Interviewer: The target is a putative bacterial nucleotidyltransferase: MAEVPVEIENILRKYIARVKQRKQVSKAYLYGSYAKGSAGRWSDIDIAIISPDFSHDLFDERVFLMKEALRLDDRIEPSPFRPEDFTLDNPLVNEISSSGIEISTD

The starting binder is a nanobody, numbered sequentially rather than by an antibody scheme: EVQLLESGGGEVQPGGSLRLSCAASGFTVSDYIMSWYRQAPGKQREWVSVIFEAGKTLYAESVKGRFTISRDNAKNTLYLQMSSLRAEDTAVYYCAKTDERDYRMTRVYWGQGTLVTVKP

The two are predicted to dock like this:
Amino acid sequence: MAEVPVEIENILRKYIARVKQRKQVSKAYLYGSYAKGSAGRWSDIDIAIISPDFSHDLFDERVFLMKEALRLDDRIEPSPFRPEDFTLDNPLVNEISSSGIEISTD
Amino acid sequence: EVQLLESGGGEVQPGGSLRLSCAASGFTVSDYIMSWYRQAPGKQREWVSVIFEAGKTLYAESVKGRFTISRDNAKNTLYLQMSSLRAEDTAVYYCAKTDERDYRMTRVYWGQGTLVTVKP
Repeated sequence: MAEVPVEIENILRKYIARVKQRKQVSKAYLYGSYAKGSAGRWSDIDIAIISPDFSHDLFDERVFLMKEALRLDDRIEPSPFRPEDFTLDNPLVNEISSSGIEISTD
Repeated sequence: EVQLLESGGGEVQPGGSLRLSCAASGFTVSDYIMSWYRQAPGKQREWVSVIFEAGKTLYAESVKGRFTISRDNAKNTLYLQMSSLRAEDTAVYYCAKTDERDYRMTRVYWGQGTLVTVKP
């Protein structure tokens, strides 16, 4: 089981709930310093959001995800993916697969 | 009346640095979501970075840690500081003003762009 600080997990569950008001979320992963246990005081909370509802223009989806993040916690740094683009030949997906922590989307 | 004028491009060695500027008129840059895009020869235009009204920034993974987006409200100018440049960064760079009213971005304007060439 992933060891995510309770504060961070609570923030991410609220964030996912806000995103789900507009878009289906099939999977979500915490990655980066919080997932690796190397986070400092000002570390970003890096989260990947996978949704079949995201358009192919992921810039619009990045803006949507960031606007929701700013309403909750400005440390959140979201990365959108469509399911078909979440593949290991993407260097970021490779990092998420090796050290990322899945966050429940229920 | 909205205008965006990119400048600061040029030729640079690998590992070098450049600062791109986007002088804006007809609006205040800090009131809008501002972004940088680039288009390499033979490729689709791709998003590089965005700065939100409150100052939060996001970066494409390919440039994260190497590029920094910023703005100077006194000069009404958006910047892209590029460092550790690589051959794959060769592209025409564009700034864009974006509208966030309905979570769909409608890019209102960008200019002719400024060419960055990273020599082999």

Where does it sit?

Designer: On a mostly helical site, where the target's hydrophobic F59, V63, F64, M66 and L70 lie among its charged R22, D44, D60, K67 and E77. The binder meets them with CDR2, CDR3 and some framework. All structures and binding outcomes here are computational estimates, and none has been measured.

Interviewer: Suppose someone swaps K56V and L58W into the binder. Is that an upgrade?

Designer: No, a predicted downgrade. In the starting CDR2, K56 forms a salt bridge with target D44, while L58 rests against target M66 and E77. The variant has no reliable pose, and this design cannot separate the edits.

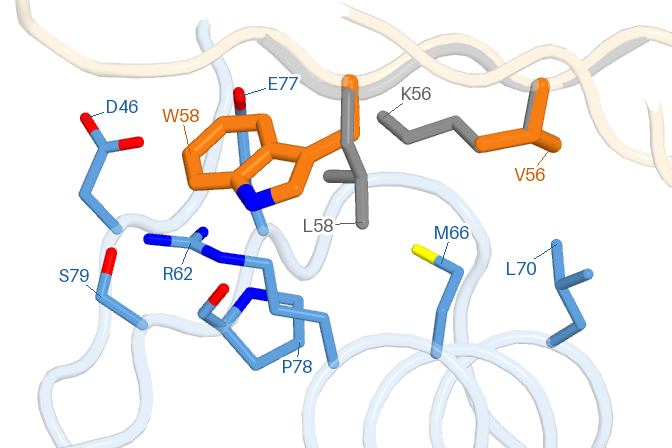
K56V and L58W laid onto the earlier pose near target M66, L70 and E77, with old side chains gray, new ones orange and target residues blue. The close-ups each come from a single predicted structure, whose polar contacts are dashed; some don't hold up in repeat predictions, and the text doesn't count them.

Interviewer: Predict the effect of Y103A on complex formation.

Designer: It is predicted to be disfavoured. Y103 in CDR3 lies against target R22, F64 and K67 and hydrogen-bonds to target E68. Alanine probably gives up those contacts without compensation, though its placement is uncertain.

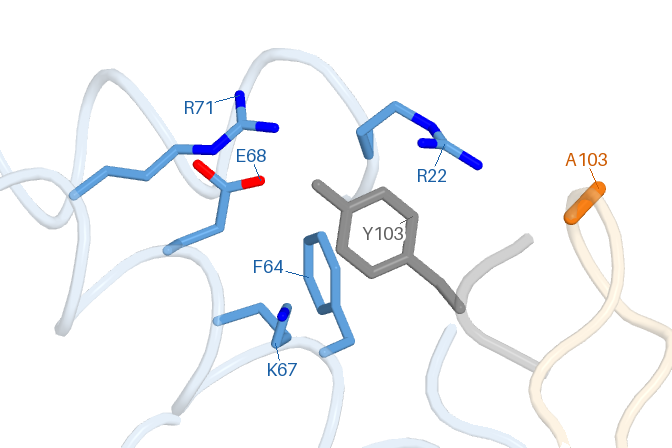
Y103A laid onto the earlier pose, beside target R22, F64, K67 and E68.

Interviewer: Is K56V alone expected to keep, gain or lose binding?

Designer: Likely to lose it. Besides pairing with target D44, the lysine touches target M66 and L70 and hydrogen-bonds to the backbone of target D74. No dependable pose emerges, but valine lacks the reach and charge for that combination.

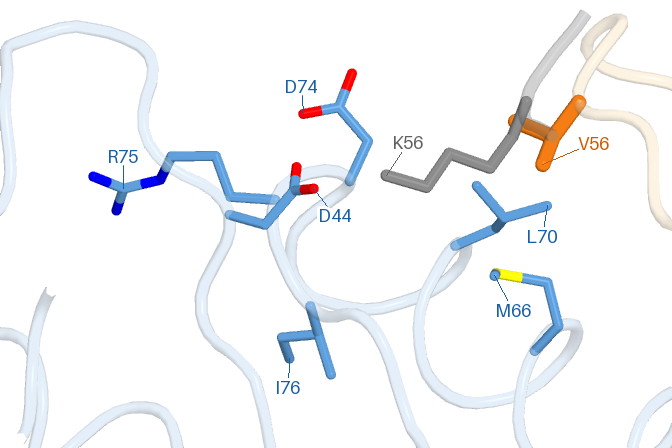
K56V with target D44, M66, L70 and D74.

Interviewer: Would V50F with K56R be an upgrade?

Designer: No, a computed downgrade, with the geometry unresolved. V50 in CDR2 touches target F59, where phenylalanine might crowd. Arginine keeps the charge at binder position 56 but changes its shape. Either edit could be responsible.

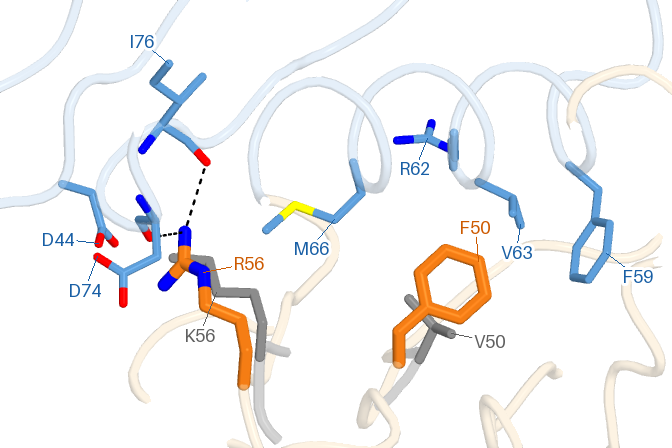
V50F and K56R with target D44, F59, M66 and D74.

Interviewer: What do I33M and Y103F together do to complex formation?

Designer: They are predicted to disfavour it. I33 in CDR1 only grazes target V63, and Y103F removes the hydroxyl that can bond to target E68. Without a trustworthy pose, neither can be singled out.

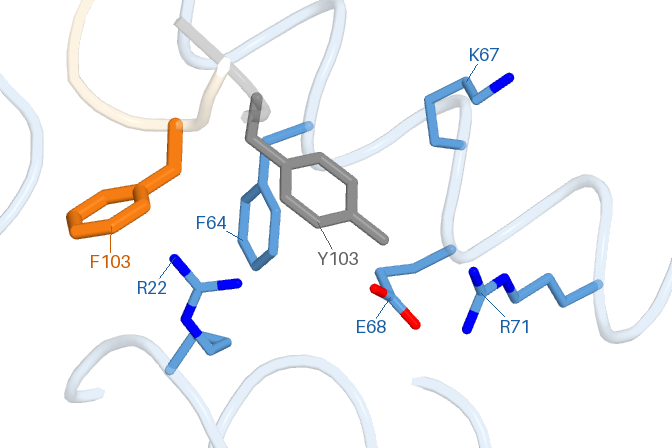
Y103F laid onto the earlier pose near target F64, K67 and E68.

Interviewer: Does M105L keep, gain or lose binding?

Designer: Likely to keep it about level, so the start remains the best design so far. M105 in CDR3 sits against target F59, D60 and V63, with a backbone hydrogen bond to that aspartate. Leucine is similarly hydrophobic, though where it settles is unclear.

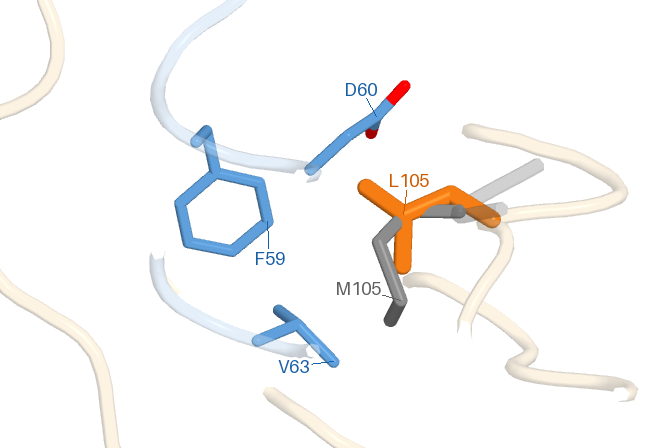
M105L with target F59, D60 and V63.

Interviewer: Suppose it is M105I instead. An upgrade?

Designer: Yes, a large predicted upgrade, and it is carried forward. Isoleucine touches the same target residues, without the backbone hydrogen bond. Binder K56 gains packing and a salt bridge with target E77, binder Y103 trades its hydrogen bond to target E68 for packing, and binder F52 loses contact with target K67. Branching close to the backbone may steady CDR3 in a way methionine and leucine do not.

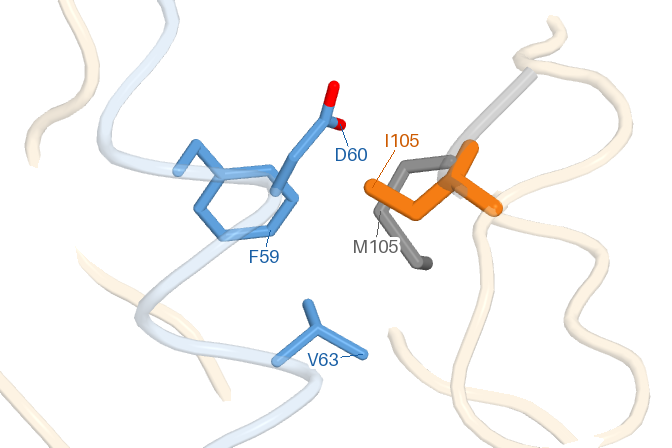
M105I with target F59, D60 and V63.

Interviewer: Predict complex formation when E100Y and I105E are made on that design.

Designer: It is predicted to be strongly disfavoured, and no clear pose emerges. E100Y removes CDR3's charge partner for target K67. I105E puts a negative charge where isoleucine meets the target's hydrophobic F59 and V63 and acidic D60. Both are plausible costs.

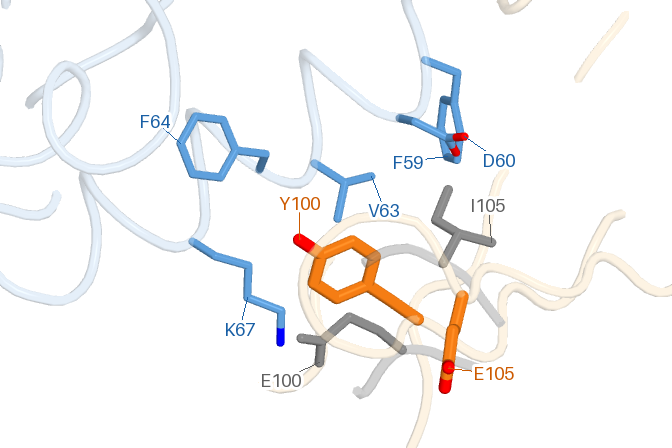
E100Y and I105E with target F59, D60, V63 and K67.

Interviewer: Should F52V with I105Y keep, gain or lose binding?

Designer: Likely to lose a great deal. F52 in CDR2 covers target V63 and M66. Valine may be too small there, and tyrosine too bulky at binder position 105, but the variant cannot be placed reliably enough to tell.

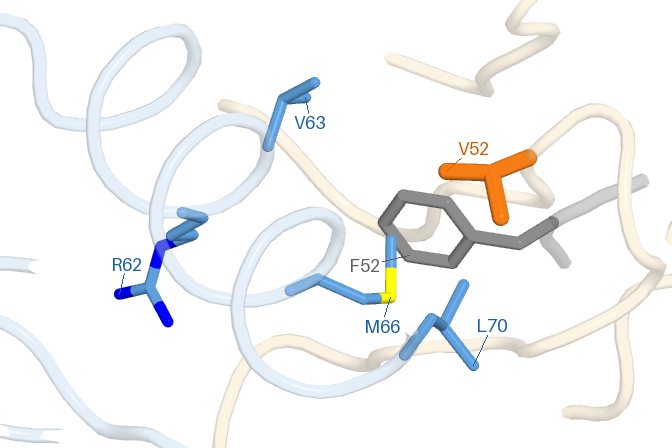
F52V with target R62, V63, M66 and L70.

Interviewer: Would swapping in D102G be an upgrade?

Designer: No, a modelled downgrade. D102 in CDR3 forms a salt bridge with target R22, which glycine hardly reaches. The missing charge pair is the likely cost.

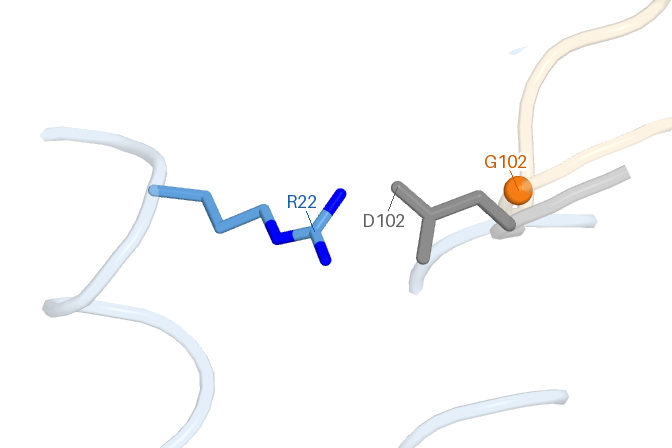
D102G beside target R22.

Interviewer: How does complex formation fare with S35F and F52Y?

Designer: It is predicted to be heavily disfavoured. S35 in CDR1 just brushes target F59, and a ring may not fit there. F52Y adds a hydroxyl by the target's nonpolar V63 and M66. The pose is uncertain, as is each edit's share.

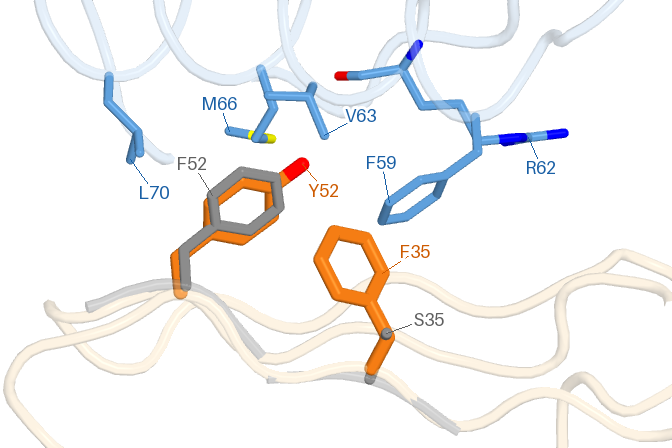
S35F and F52Y laid onto the earlier pose near target F59, V63 and M66.

Interviewer: Is I33D expected to keep, gain or lose binding?

Designer: Likely to lose much of it. In the best design so far, I33 rests on target V63. There is no firm pose for aspartate, but burying a charge against valine would probably be costly.

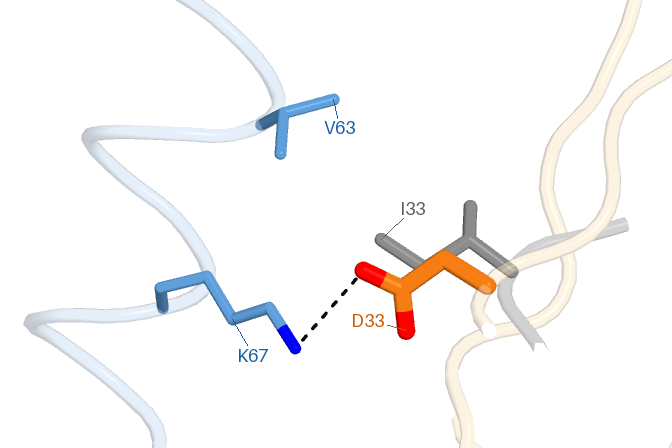
I33D with target V63 and K67.

Interviewer: Suppose F52L goes in alone. Is that an upgrade?

Designer: No, a large predicted downgrade. Leucine stays hydrophobic, which suggests that target V63 and M66 suit phenylalanine's broad, flat ring in particular. No reliable structure is available to confirm that.

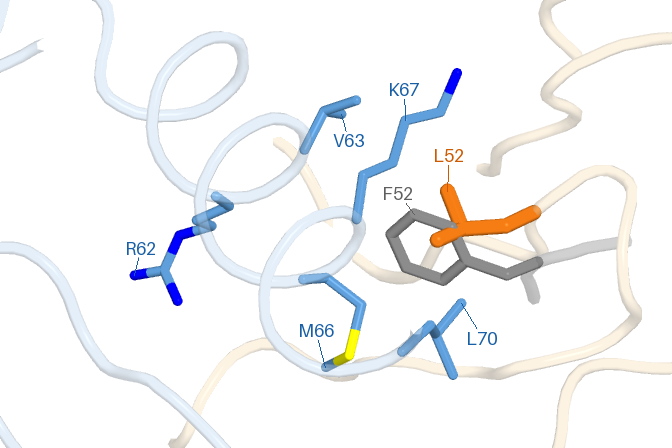
F52L with target V63, M66, K67 and L70.

Interviewer: Predict the effect of K56I on complex formation.

Designer: It is computed to be strongly disfavoured. Isoleucine retains only the contact with target M66. The salt bridges to target D44 and E77 go, along with the bond to the target's D74 backbone and the remaining packing. As with valine, hydrophobicity seems a poor substitute for a long chain with a charged tip.

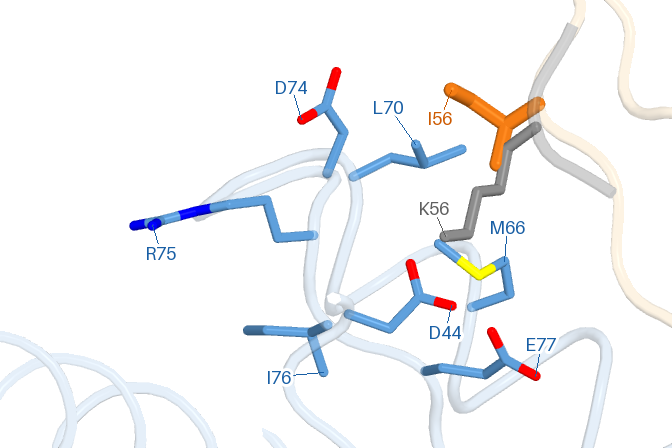
K56I with target D44, M66, D74 and E77.

Interviewer: Does T98R keep, gain or lose binding?

Designer: Likely to lose a lot. T98 in CDR3 skims target F59, whereas arginine reaches target V63 and forms a salt bridge with target D60. Binder Y103 also gains contact with target R22. However, binder E53 loses its salt bridge to target K67, and binder K56 loses its bond to target D74 and its packing against target E77. The new pairing may come at CDR2's expense.

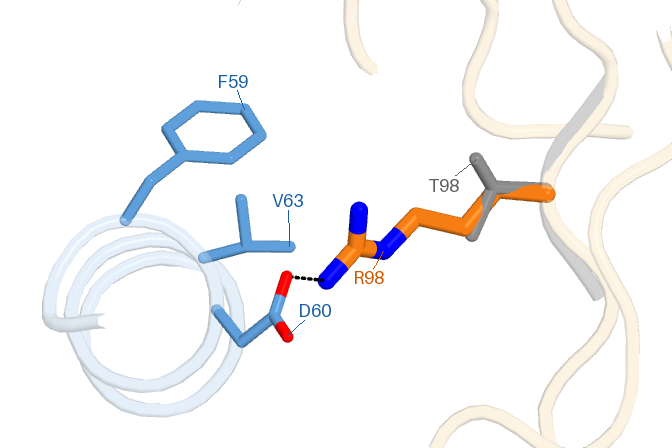
T98R with target F59, D60 and V63, the old binder laid onto the new pose.

Interviewer: Would Y103G be an upgrade?

Designer: Yes, a predicted upgrade, and it is kept alongside M105I. Here the tyrosine lies against target F64, K67, E68 and R71, hydrogen-bonding to the last, while glycine makes only glancing contacts. Binder R104 now meets target R22 despite their like charges, and binder E61 is no longer close to the like-charged target E95.

Those contacts do not clearly explain the gain. Glycine may allow a backbone shape that alanine cannot, though Y103A is judged in a design that still has M105.

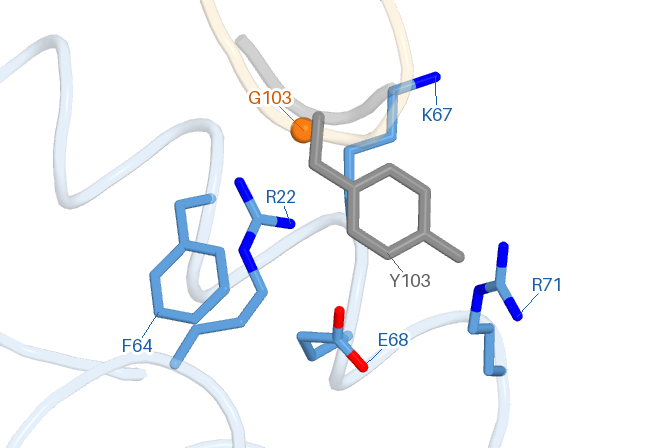
Y103G with target F64, K67, E68 and R71.

Interviewer: What happens to complex formation on adding S35T and R104H?

Designer: It is predicted to be favoured, and both are kept. Binder S35 by now rests against target F59, and threonine does too. Histidine replaces the like-charge encounter with target R22 with packing against target D60 and F64 and a hydrogen bond to that aspartate.

The backbones of binder G103 and target F64 now hydrogen-bond, as does binder I105's backbone with target D60. Binder L58 gains contact with target R62, while binder E100 loses packing against target K67 but keeps the salt bridge. CDR3 appears better seated, though neither edit can take the credit alone.

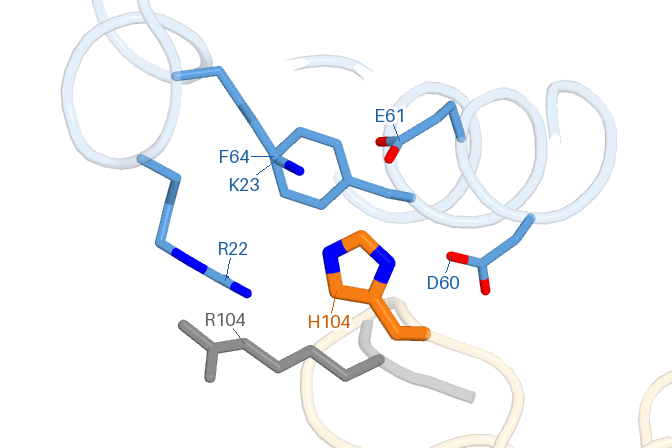
R104H with target R22, D60 and F64.

Interviewer: Which design is best overall?

Designer: The one carrying S35T, Y103G, R104H and M105I. It has a confidently modelled interface and is predicted to bind far better than the start: EVQLLESGGGEVQPGGSLRLSCAASGFTVSDYIMTWYRQAPGKQREWVSVIFEAGKTLYAESVKGRFTISRDNAKNTLYLQMSSLRAEDTAVYYCAKTDERDGHITRVYWGQGTLVTVKP

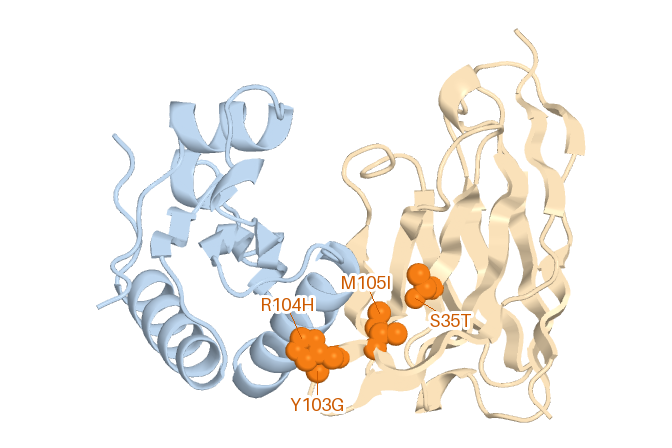
The whole final complex, with the target pale blue, the binder pale orange and side chains that differ from the start as orange spheres.

Interviewer: What does this target want from a binder?

Designer: The predictions favour closely fitted packing at the centre. The binder's T35, Y37, W47, V50 and I105 surround target F59, and its F52 spreads over target V63, M66, K67 and L70. Shape matters, with isoleucine preferred at binder position 105 and phenylalanine at 52.

Around that centre, they favour complementary polar groups: binder K56 reaching target D44, E77 and the D74 backbone, binder E53 and E100 pairing with target K67, and binder D102 beside target R22. In CDR3, they favour G103 and H104, lying close enough to hydrogen-bond with the target's helix.

They argue against short hydrophobic residues at binder position 56, smaller side chains at 52, aspartate at 33, glycine at 102 and arginine at 98, where a new salt bridge comes with lost contacts elsewhere.